Biochemist: The target is a DUF2653 family protein from Alicyclobacillus, possibly a single domain of it.

Target sequence: MQLHFSEQDVIDACCVYVANHHGGRPEDARVELWYDDGRGFGAYAQAGWRRVQLTEQQIVDAVAEYLAQYHNFNPYELDIHLQFPDESRIEAYIVRRDPVV

Starting minibinder: GRKLSASERRDLRARLAFTLAIAERWRRKYERKEREYRAARAAGENTAELREQRDITKMFHENFRQIAERIERELA

Computed backbone of the complex, before any changes:
Amino acid sequence: MQLHFSEQDVIDACCVYVANHHGGRPEDARVELWYDDGRGFGAYAQAGWRRVQLTEQQIVDAVAEYLAQYHNFNPYELDIHLQFPDESRIEAYIVRRDPVV
Amino acid sequence: GRKLSASERRDLRARLAFTLAIAERWRRKYERKEREYRAARAAGENTAELREQRDITKMFHENFRQIAERIERELA
């Protein structure tokens, strides 16, 4: 299984992540994704009065938790890749391993 | 049901708007995957991955629609 997350889908997952881990509501969170050649992927997030930065691994965790929370995926079976195609938008690509029979 | 304060109503409306926006984005993804599936089938290509992706995007849409409908009932 392969699944694509647009930039807005990644932002939505991060909003839920920030609410779950730092309090507040996902609808009140504001998230800005960024990519830097030296630092890789990251995000600035604000939820109410809290300002946090998300590491690349935390964005990956956010996508995995979103899939687990809303759609019954096992996060330990997901392989999530952040991408910055054409230097335009940050997206994610998700591969799920098939179970061993 | 319990009466909602003005603040509680405002919070539920914001959550509803957030939830409906997500549901609509997944509905559009579902419709796009359905079109890709049909095109691949017409071209004689393997469709198993596209079928799974279509089914997953439909499930996401339906899950968020169900959440939105619950919120709408609370606001009624």
């Amino acid at each position: 299984m392969q699944l694509h997350f647009s930039e807005q889908d990644v932002i939505d997952a991060c909003c839920v992540y920030v609410a779950n881990h730092h309090g507040g509501r996902p609808e009140d969170a504001r998230v800005e994704l960024w990519y830097d050649d030296g630092r890789g992927f990251g995000a600035y997030a604000q939820a109410g009065w809290r300002r946090v930065q998300l590491t690349e691994q935390q964005i990956v965790d956010a996508v995995a938790e979103y899939l687990a929370q809303y759609h019954n995926f096992n996060p330990y079976e997901l392989d999530i890749h952040l991408q910055f195609p054409d230097e335009s938008r940050i997206e994610a690509y998700i591969v799920r391993r098939d179970p061993v029979v | 049901g319990r009466k909602l304060s003005a603040s509680e109503r405002r919070d539920l409306r914001a959550r509803l708007a957030f939830t409906l926006a997500i549901a609509e984005r997944w509905r559009r993804k579902y419709e796009r995957k359905e079109r890709e599936y049909r095109a691949a089938r017409a071209a004689g290509e393997n469709t198993a991955e596209l079928r799974e992706q279509r089914d997953i995007t439909k499930m996401f849409h339906e899950n968020f629609r169900q959440i939105a409908e619950r919120i709408e009932r609370e606001l009624a």

Structural biologist: Every structure and outcome here is predicted, and none is measured.

Biochemist: Is the binder mutant with Ala14Val and Phe18Lys a gain or a loss for binding?

Structural biologist: A predicted loss against the starting design, our reference. In the binder's first helix, Phe18 rests on target Pro26 and Glu27, while Ala14 grazes Glu27. The mutant has no reliable placement. A charged lysine may be a poor substitute for a ring lying against proline, though the valine could contribute.

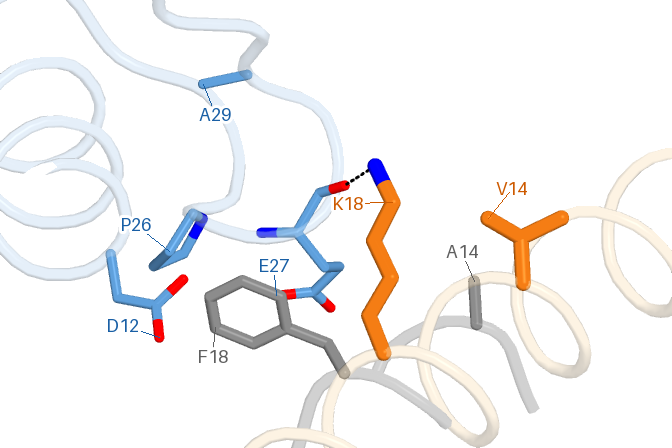
Phe18Lys and Ala14Val near target Asp12, Pro26 and Glu27, with old side chains gray, new ones orange and target residues blue. In every panel, a dashed line is a polar contact in that particular model; some don't hold up in repeat predictions, and the text doesn't count them.

Biochemist: Is binding preserved, improved or reduced by Phe18His with Ile22Asn?

Structural biologist: Reduced, in the prediction. Both Phe18 and Ile22, which lies against target Asp12, become more polar. Lost nonpolar surface is a plausible cause, but the modelled complex is too uncertain to show the new contacts.

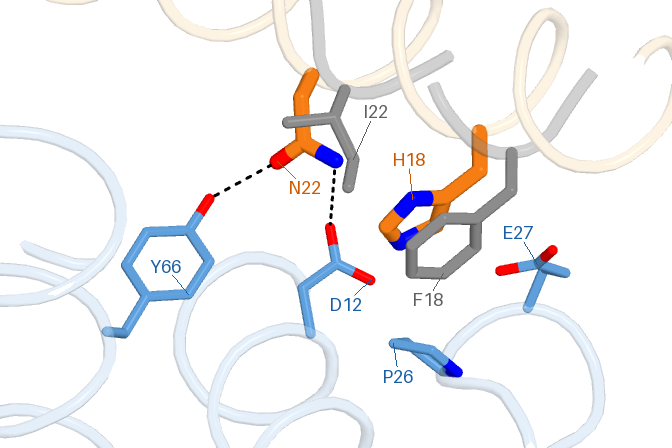
Phe18His and Ile22Asn near target Asp12, Pro26, Glu27 and Tyr66.

Biochemist: Does Glu52Ala with Asn63Ser make a better binder than the reference?

Structural biologist: No, they're predicted to be on par, so the reference stays. Both sit in the second helix. Alanine gives up Glu52's contact with target Met1. Asn63 hydrogen-bonds to target His71 and the backbone of Tyr70, whereas serine only brushes them. These contacts seem dispensable here.

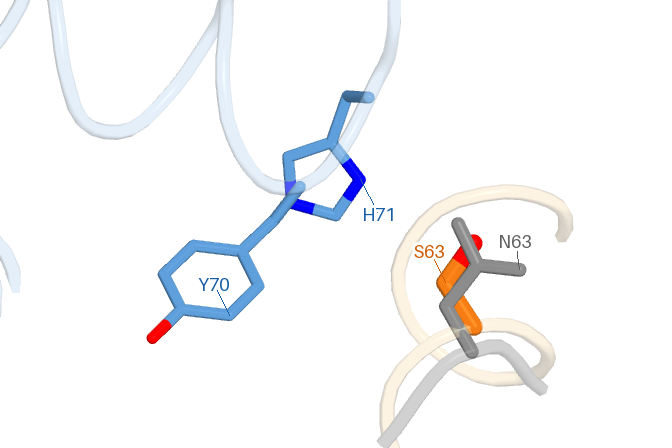
Asn63Ser beside target Tyr70 and His71.

Biochemist: Would you expect Arg25His with Lys29Glu to loosen the hold?

Structural biologist: No, the computed hold is about the same. Binder Arg25 loses its salt bridge to target Asp12 and its contact with Gln8. Lys29's bonds to target Asp9 and the His4 backbone go too. Perhaps new contacts compensate: His25 hydrogen-bonds to target Asp9, and binder Trp26 touches Asp9 and bonds to target Tyr66.

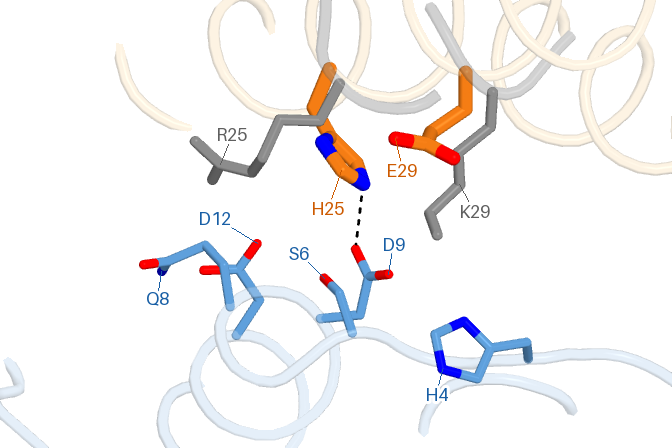
Arg25His and Lys29Glu near target His4, Gln8, Asp9 and Asp12.

Biochemist: With Asp11Pro and Glu49Asp, does the binder become less sticky?

Structural biologist: No, it's predicted to be equally sticky. Asp11, in the first helix, forms a salt bridge with target Arg25, which proline merely skims. In the second helix, the shorter Asp49 drops a faint contact with target Gln2. Apparently the binder can spare both.

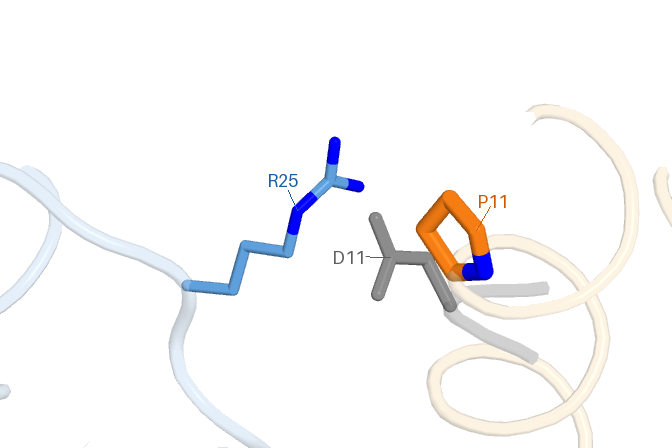
Asp11Pro beside target Arg25.

Biochemist: Is Glu52Asp with Phe60Glu a gain or a loss?

Structural biologist: A computed loss, with no dependable docking. Binder Phe60 nestles among target Leu3, Leu67, His71 and Phe73, a largely nonpolar patch where a carboxylate would be costly to bury. Since the earlier mutant tolerates alanine at 52, I suspect Glu60.

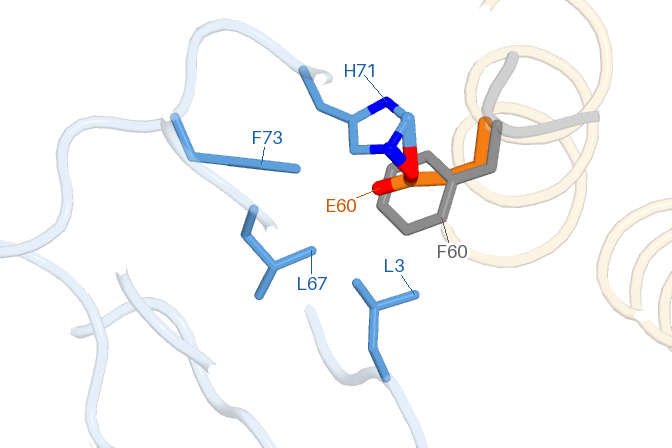
Phe60Glu among target Leu3, Leu67, His71 and Phe73.

Biochemist: Do Arg15Tyr and Phe60His preserve, improve or reduce binding?

Structural biologist: They reduce predicted binding, and the placement is again uncertain. Histidine keeps a ring at 60, but a smaller, more polar one, which may suit the target's leucines poorly. Arg15 only grazes target Glu27, though a bulky tyrosine there could also interfere.

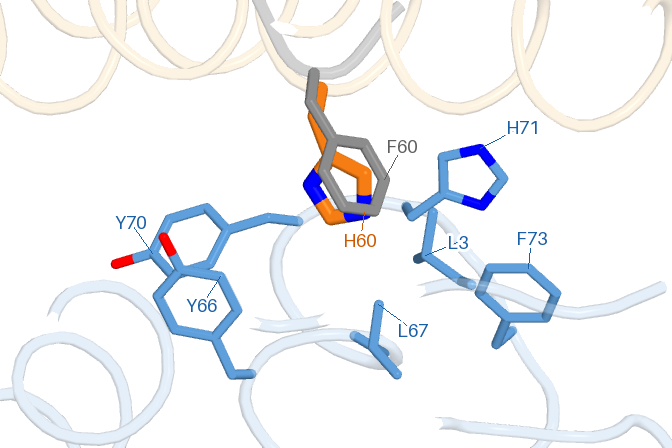
Phe60His near target Leu3, Leu67, His71 and Phe73.

Biochemist: Does Phe60Trp with Asn63Tyr give a better binder?

Structural biologist: No, a far poorer one by prediction, with no trustworthy arrangement on the target. Larger side chains replace both Phe60 in its nonpolar patch and Asn63 beside target Tyr70 and His71. Crowding is a reasonable guess, but I can't assign it to either mutation.

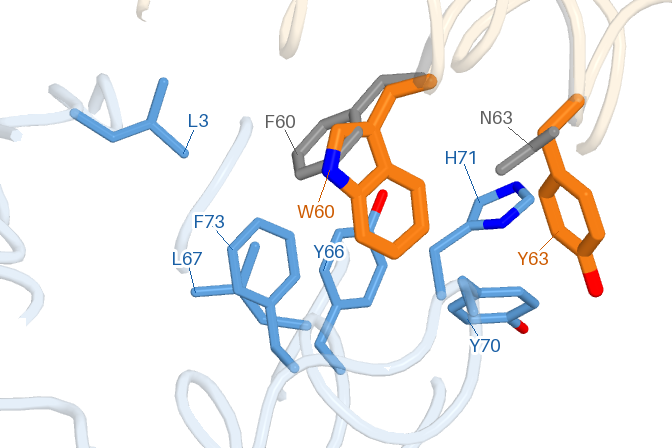
Phe60Trp and Asn63Tyr near target Leu67, Tyr70, His71 and Phe73.

Biochemist: Would Ala14Lys with Arg15Ser loosen the hold?

Structural biologist: No, it tightens the predicted hold greatly, and this mutant becomes the reference. Both original residues scarcely reach target Glu27. Now Lys14 lies along Glu27 and forms a salt bridge with target Asp28, while Ser15 hydrogen-bonds to Glu27. A long, positive side chain suits that acidic pair, although the mutations share the credit. Elsewhere, binder Trp26 bonds to target Tyr66, Phe60 trades target Leu3 for Tyr70, and Asn63 and Phe64 let go of target His71.

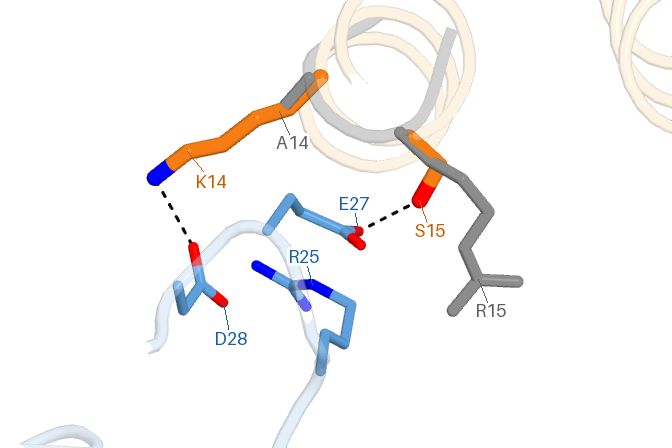
Ala14Lys and Arg15Ser near target Arg25, Glu27 and Asp28.

Biochemist: With Glu49Phe and Asn63Asp, is the binder less sticky?

Structural biologist: No, it's predicted to be stickier, so both join the reference. In the outgoing reference, Glu49 touches target Met1 and bonds to the Gln2 backbone; Phe49 leans on Gln2 instead. Asp63 swaps the bond to target Tyr70's backbone for one to His71, a natural partner for a carboxylate. Binder Phe60 regains target Leu3 and Phe64 regains His71, although Lys29, Glu52 and Ile56 shed contacts. Better seating of the second helix may explain the result.

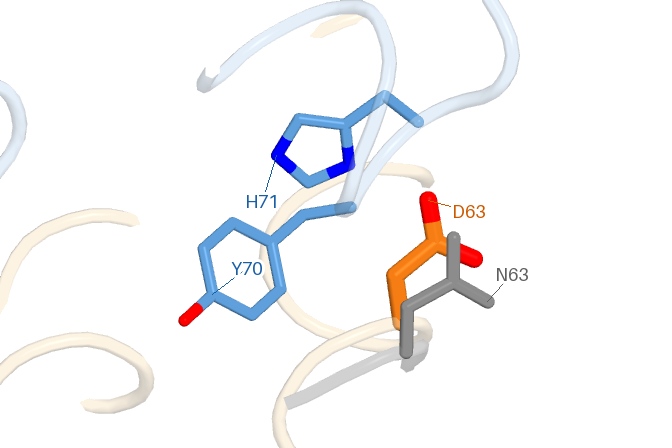
Asn63Asp beside target Tyr70 and His71.

Biochemist: Is Glu31Leu with Gln66Ala a gain or a loss?

Structural biologist: Seemingly neither; the prediction is a wash. These positions, one on each helix, make no lasting target contact before or after. Binder Lys14 comes near the like-charged target Arg25, without evident cost.

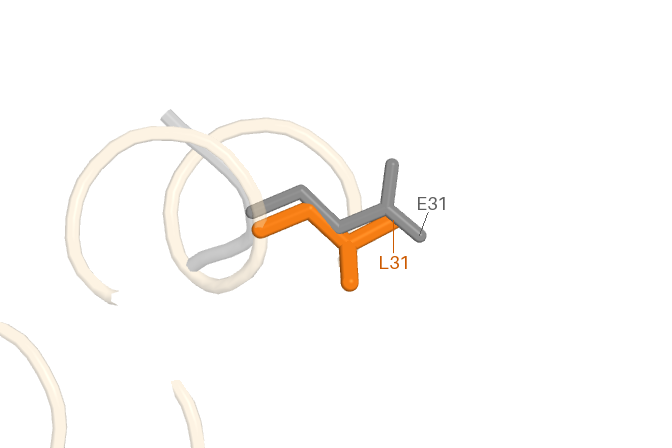
Glu31Leu, with no target residue near enough to draw.

Biochemist: Is binding preserved, improved or reduced after Asp63Ser with Ile67His?

Structural biologist: Sharply reduced, as modelled. Ser63 bonds to target Tyr70's backbone in place of His71, and His67 loses the isoleucine's contact with Tyr70. Binder Trp26 also loses its bond to target Tyr66, and new contacts with target Leu3 and Phe73 don't make up the deficit. Serine at 63 is tolerated in an earlier mutant, which points toward Ile67, but giving up the aspartate may matter too.

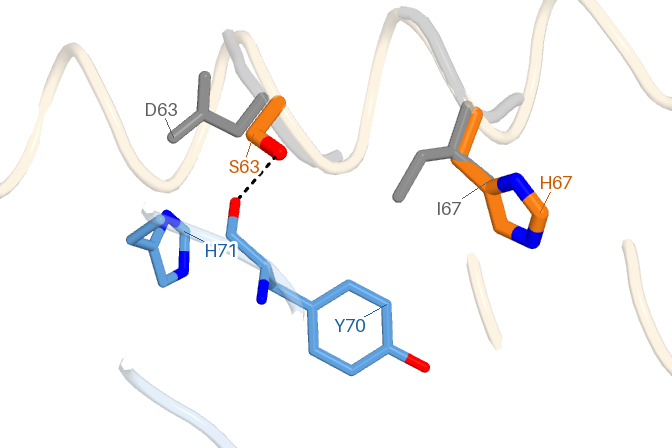
Asp63Ser and Ile67His beside target Tyr70 and His71.

Biochemist: Does Asp11Arg with Ile22Pro make a better binder than the reference?

Structural biologist: Yes, it's the better predicted binder, and it becomes the reference. The direct contacts don't explain why. Arg11 lies against target Arg25, putting like charges where a salt bridge was. Pro22 only brushes target Asp12 and Tyr66, and binder Trp26 loses its bond to Tyr66. However, binder Phe18 gains target Asp12 and Cys15, and Lys14 settles against target Glu27. Proline can bend a helix, so it might reseat these residues.

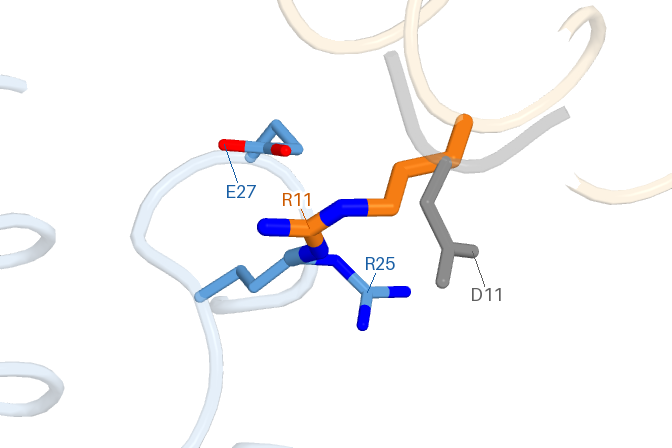
Asp11Arg near target Arg25 and Glu27.

Biochemist: Would you expect Glu31Leu with Tyr37Phe to loosen the hold?

Structural biologist: No, the expected hold is unchanged. Neither first-helix position engages the target in either form, so removing a charge and a hydroxyl probably goes unnoticed at the interface.

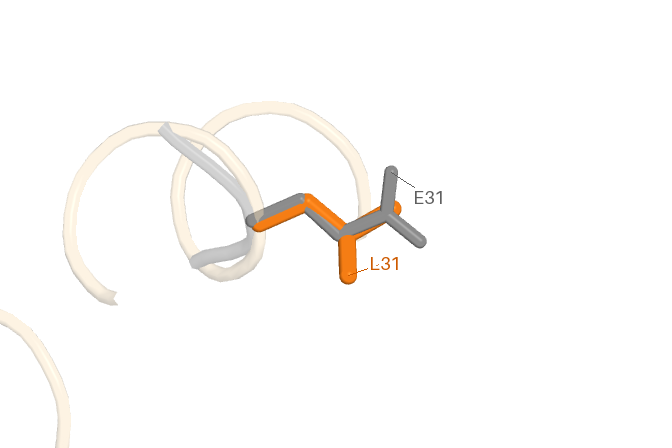
Glu31Leu, with no target residue within drawing range.

Biochemist: Do Tyr30His and Asn46Gly make the binder less sticky?

Structural biologist: No, it's equally sticky in the prediction. Position 30 is in the first helix and 46 in the connecting loop, and neither holds the target before or after.

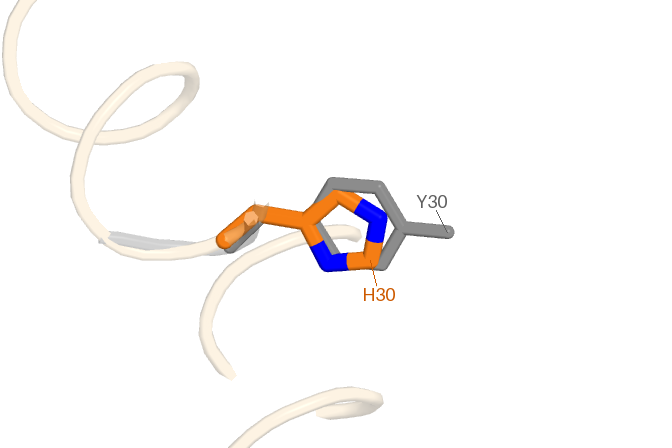
Tyr30His, with no target residue close enough to show.

Biochemist: Is Ile56Val with Lys58Arg a gain or a loss?

Structural biologist: A predicted wash. In the second helix, valine is shorter than isoleucine by a carbon yet keeps its contacts with target Met1 and Leu3. Position 58 stays positive and off the interface.

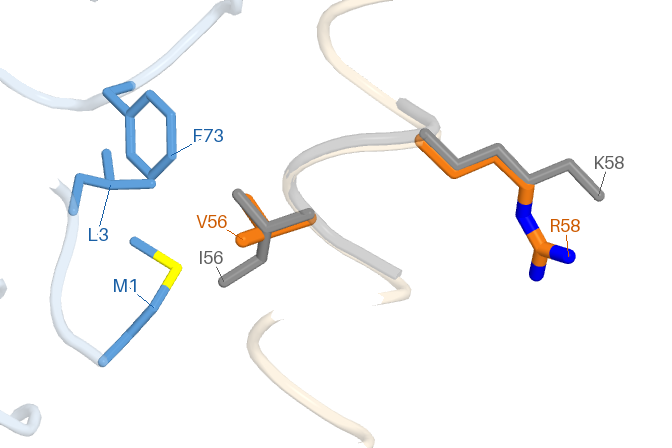
Ile56Val and Lys58Arg, with target Met1, Leu3 and Phe73.

Biochemist: Do Ala6Gly and Glu74Arg preserve, improve or reduce binding?

Structural biologist: Computed binding is preserved. They sit near opposite ends of the binder, without persistent target contacts in either version, which probably explains why even a charge reversal is tolerated.

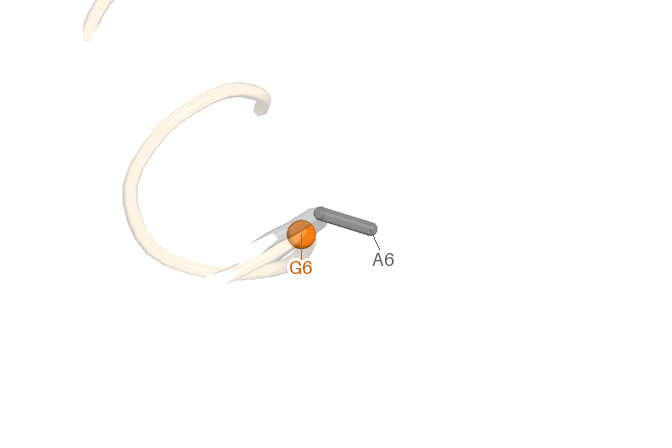
Ala6Gly, with no target residue near enough to draw.

Biochemist: Does Ile56Val with Glu62Gln give a better binder?

Structural biologist: No, it's modelled as on par. Val56 again covers target Met1 and Leu3, suggesting that either branched nonpolar residue serves. Nearby position 62 has no stable target partner, charged or neutral.

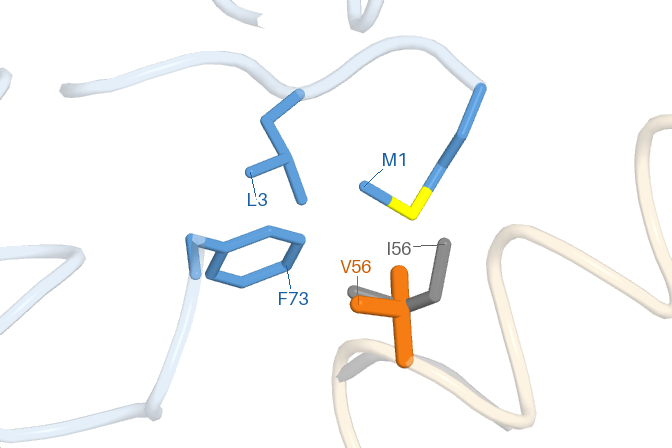
Ile56Val near target Met1, Leu3 and Phe73.

Biochemist: Would Ser15Ala with Phe18Trp loosen the hold?

Structural biologist: No, the predicted hold is much the same, so neither is kept. In this reference Ser15 only grazes target Glu27, as does alanine, so its hydroxyl seems unnecessary. Trp18 retains the phenylalanine's contacts with target Asp12, Val16, Pro26 and Glu27, and exchanges Cys15 for Tyr70. The site evidently has room for a larger ring.

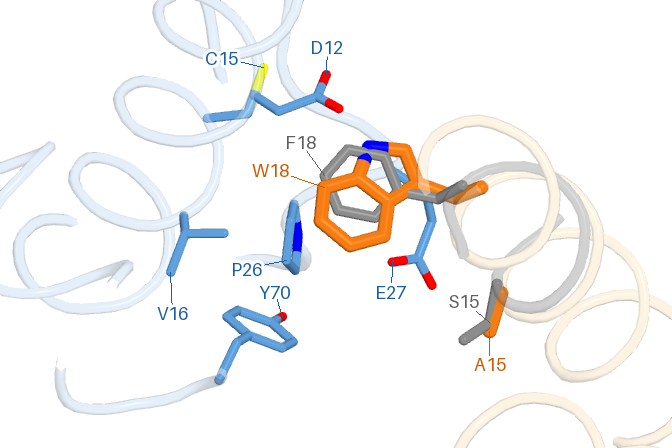
Phe18Trp and Ser15Ala near target Asp12, Cys15, Val16, Pro26, Glu27 and Tyr70.

Biochemist: Which design is best overall?

Structural biologist: The current reference, carrying Asp11Arg, Ala14Lys, Arg15Ser, Ile22Pro, Glu49Phe and Asn63Asp. Its interface is modelled with confidence, and it is predicted to bind far better than the start.

Final sequence: GRKLSASERRRLRKSLAFTLAPAERWRRKYERKEREYRAARAAGENTAFLREQRDITKMFHEDFRQIAERIERELA

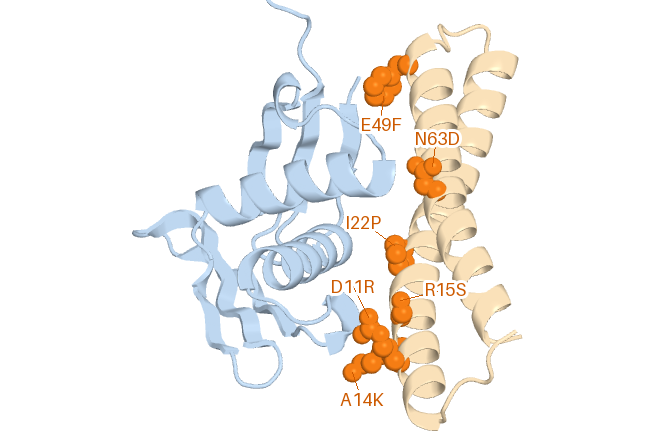
The final complex, with the target pale blue, the binder pale orange and side chains that differ from the start as orange spheres.

Biochemist: What does this target want from a binder?

Structural biologist: The predictions favor an aromatic anchor on each helix: phenylalanine or tryptophan at binder position 18, against target Val16, Pro26 and Glu27, and phenylalanine at 60, among target Leu3, Leu67, His71 and Phe73. Around them, the best design puts nonpolar side chains on the target: Ile56 (or valine) on Met1 and Leu3, Trp26 on Phe5, and Phe64 and Ile67 on Tyr70.

They also favor binder Lys14 facing target Glu27 and Asp28, a small residue at 15, and Asp63 facing target His71, with Phe49 on target Gln2. Arg11 and Pro22 help as a pair, for unclear reasons. Binder Arg25 and Lys29 complement target Asp9 and Asp12 but appear replaceable, and changes away from the interface do little.

The predictions argue against polar or charged residues at 18 and 60, extra bulk at 60 and 63 together, and giving up Asp63 and Ile67 together. Because every mutant carries paired mutations, these preferences for individual positions remain inferences.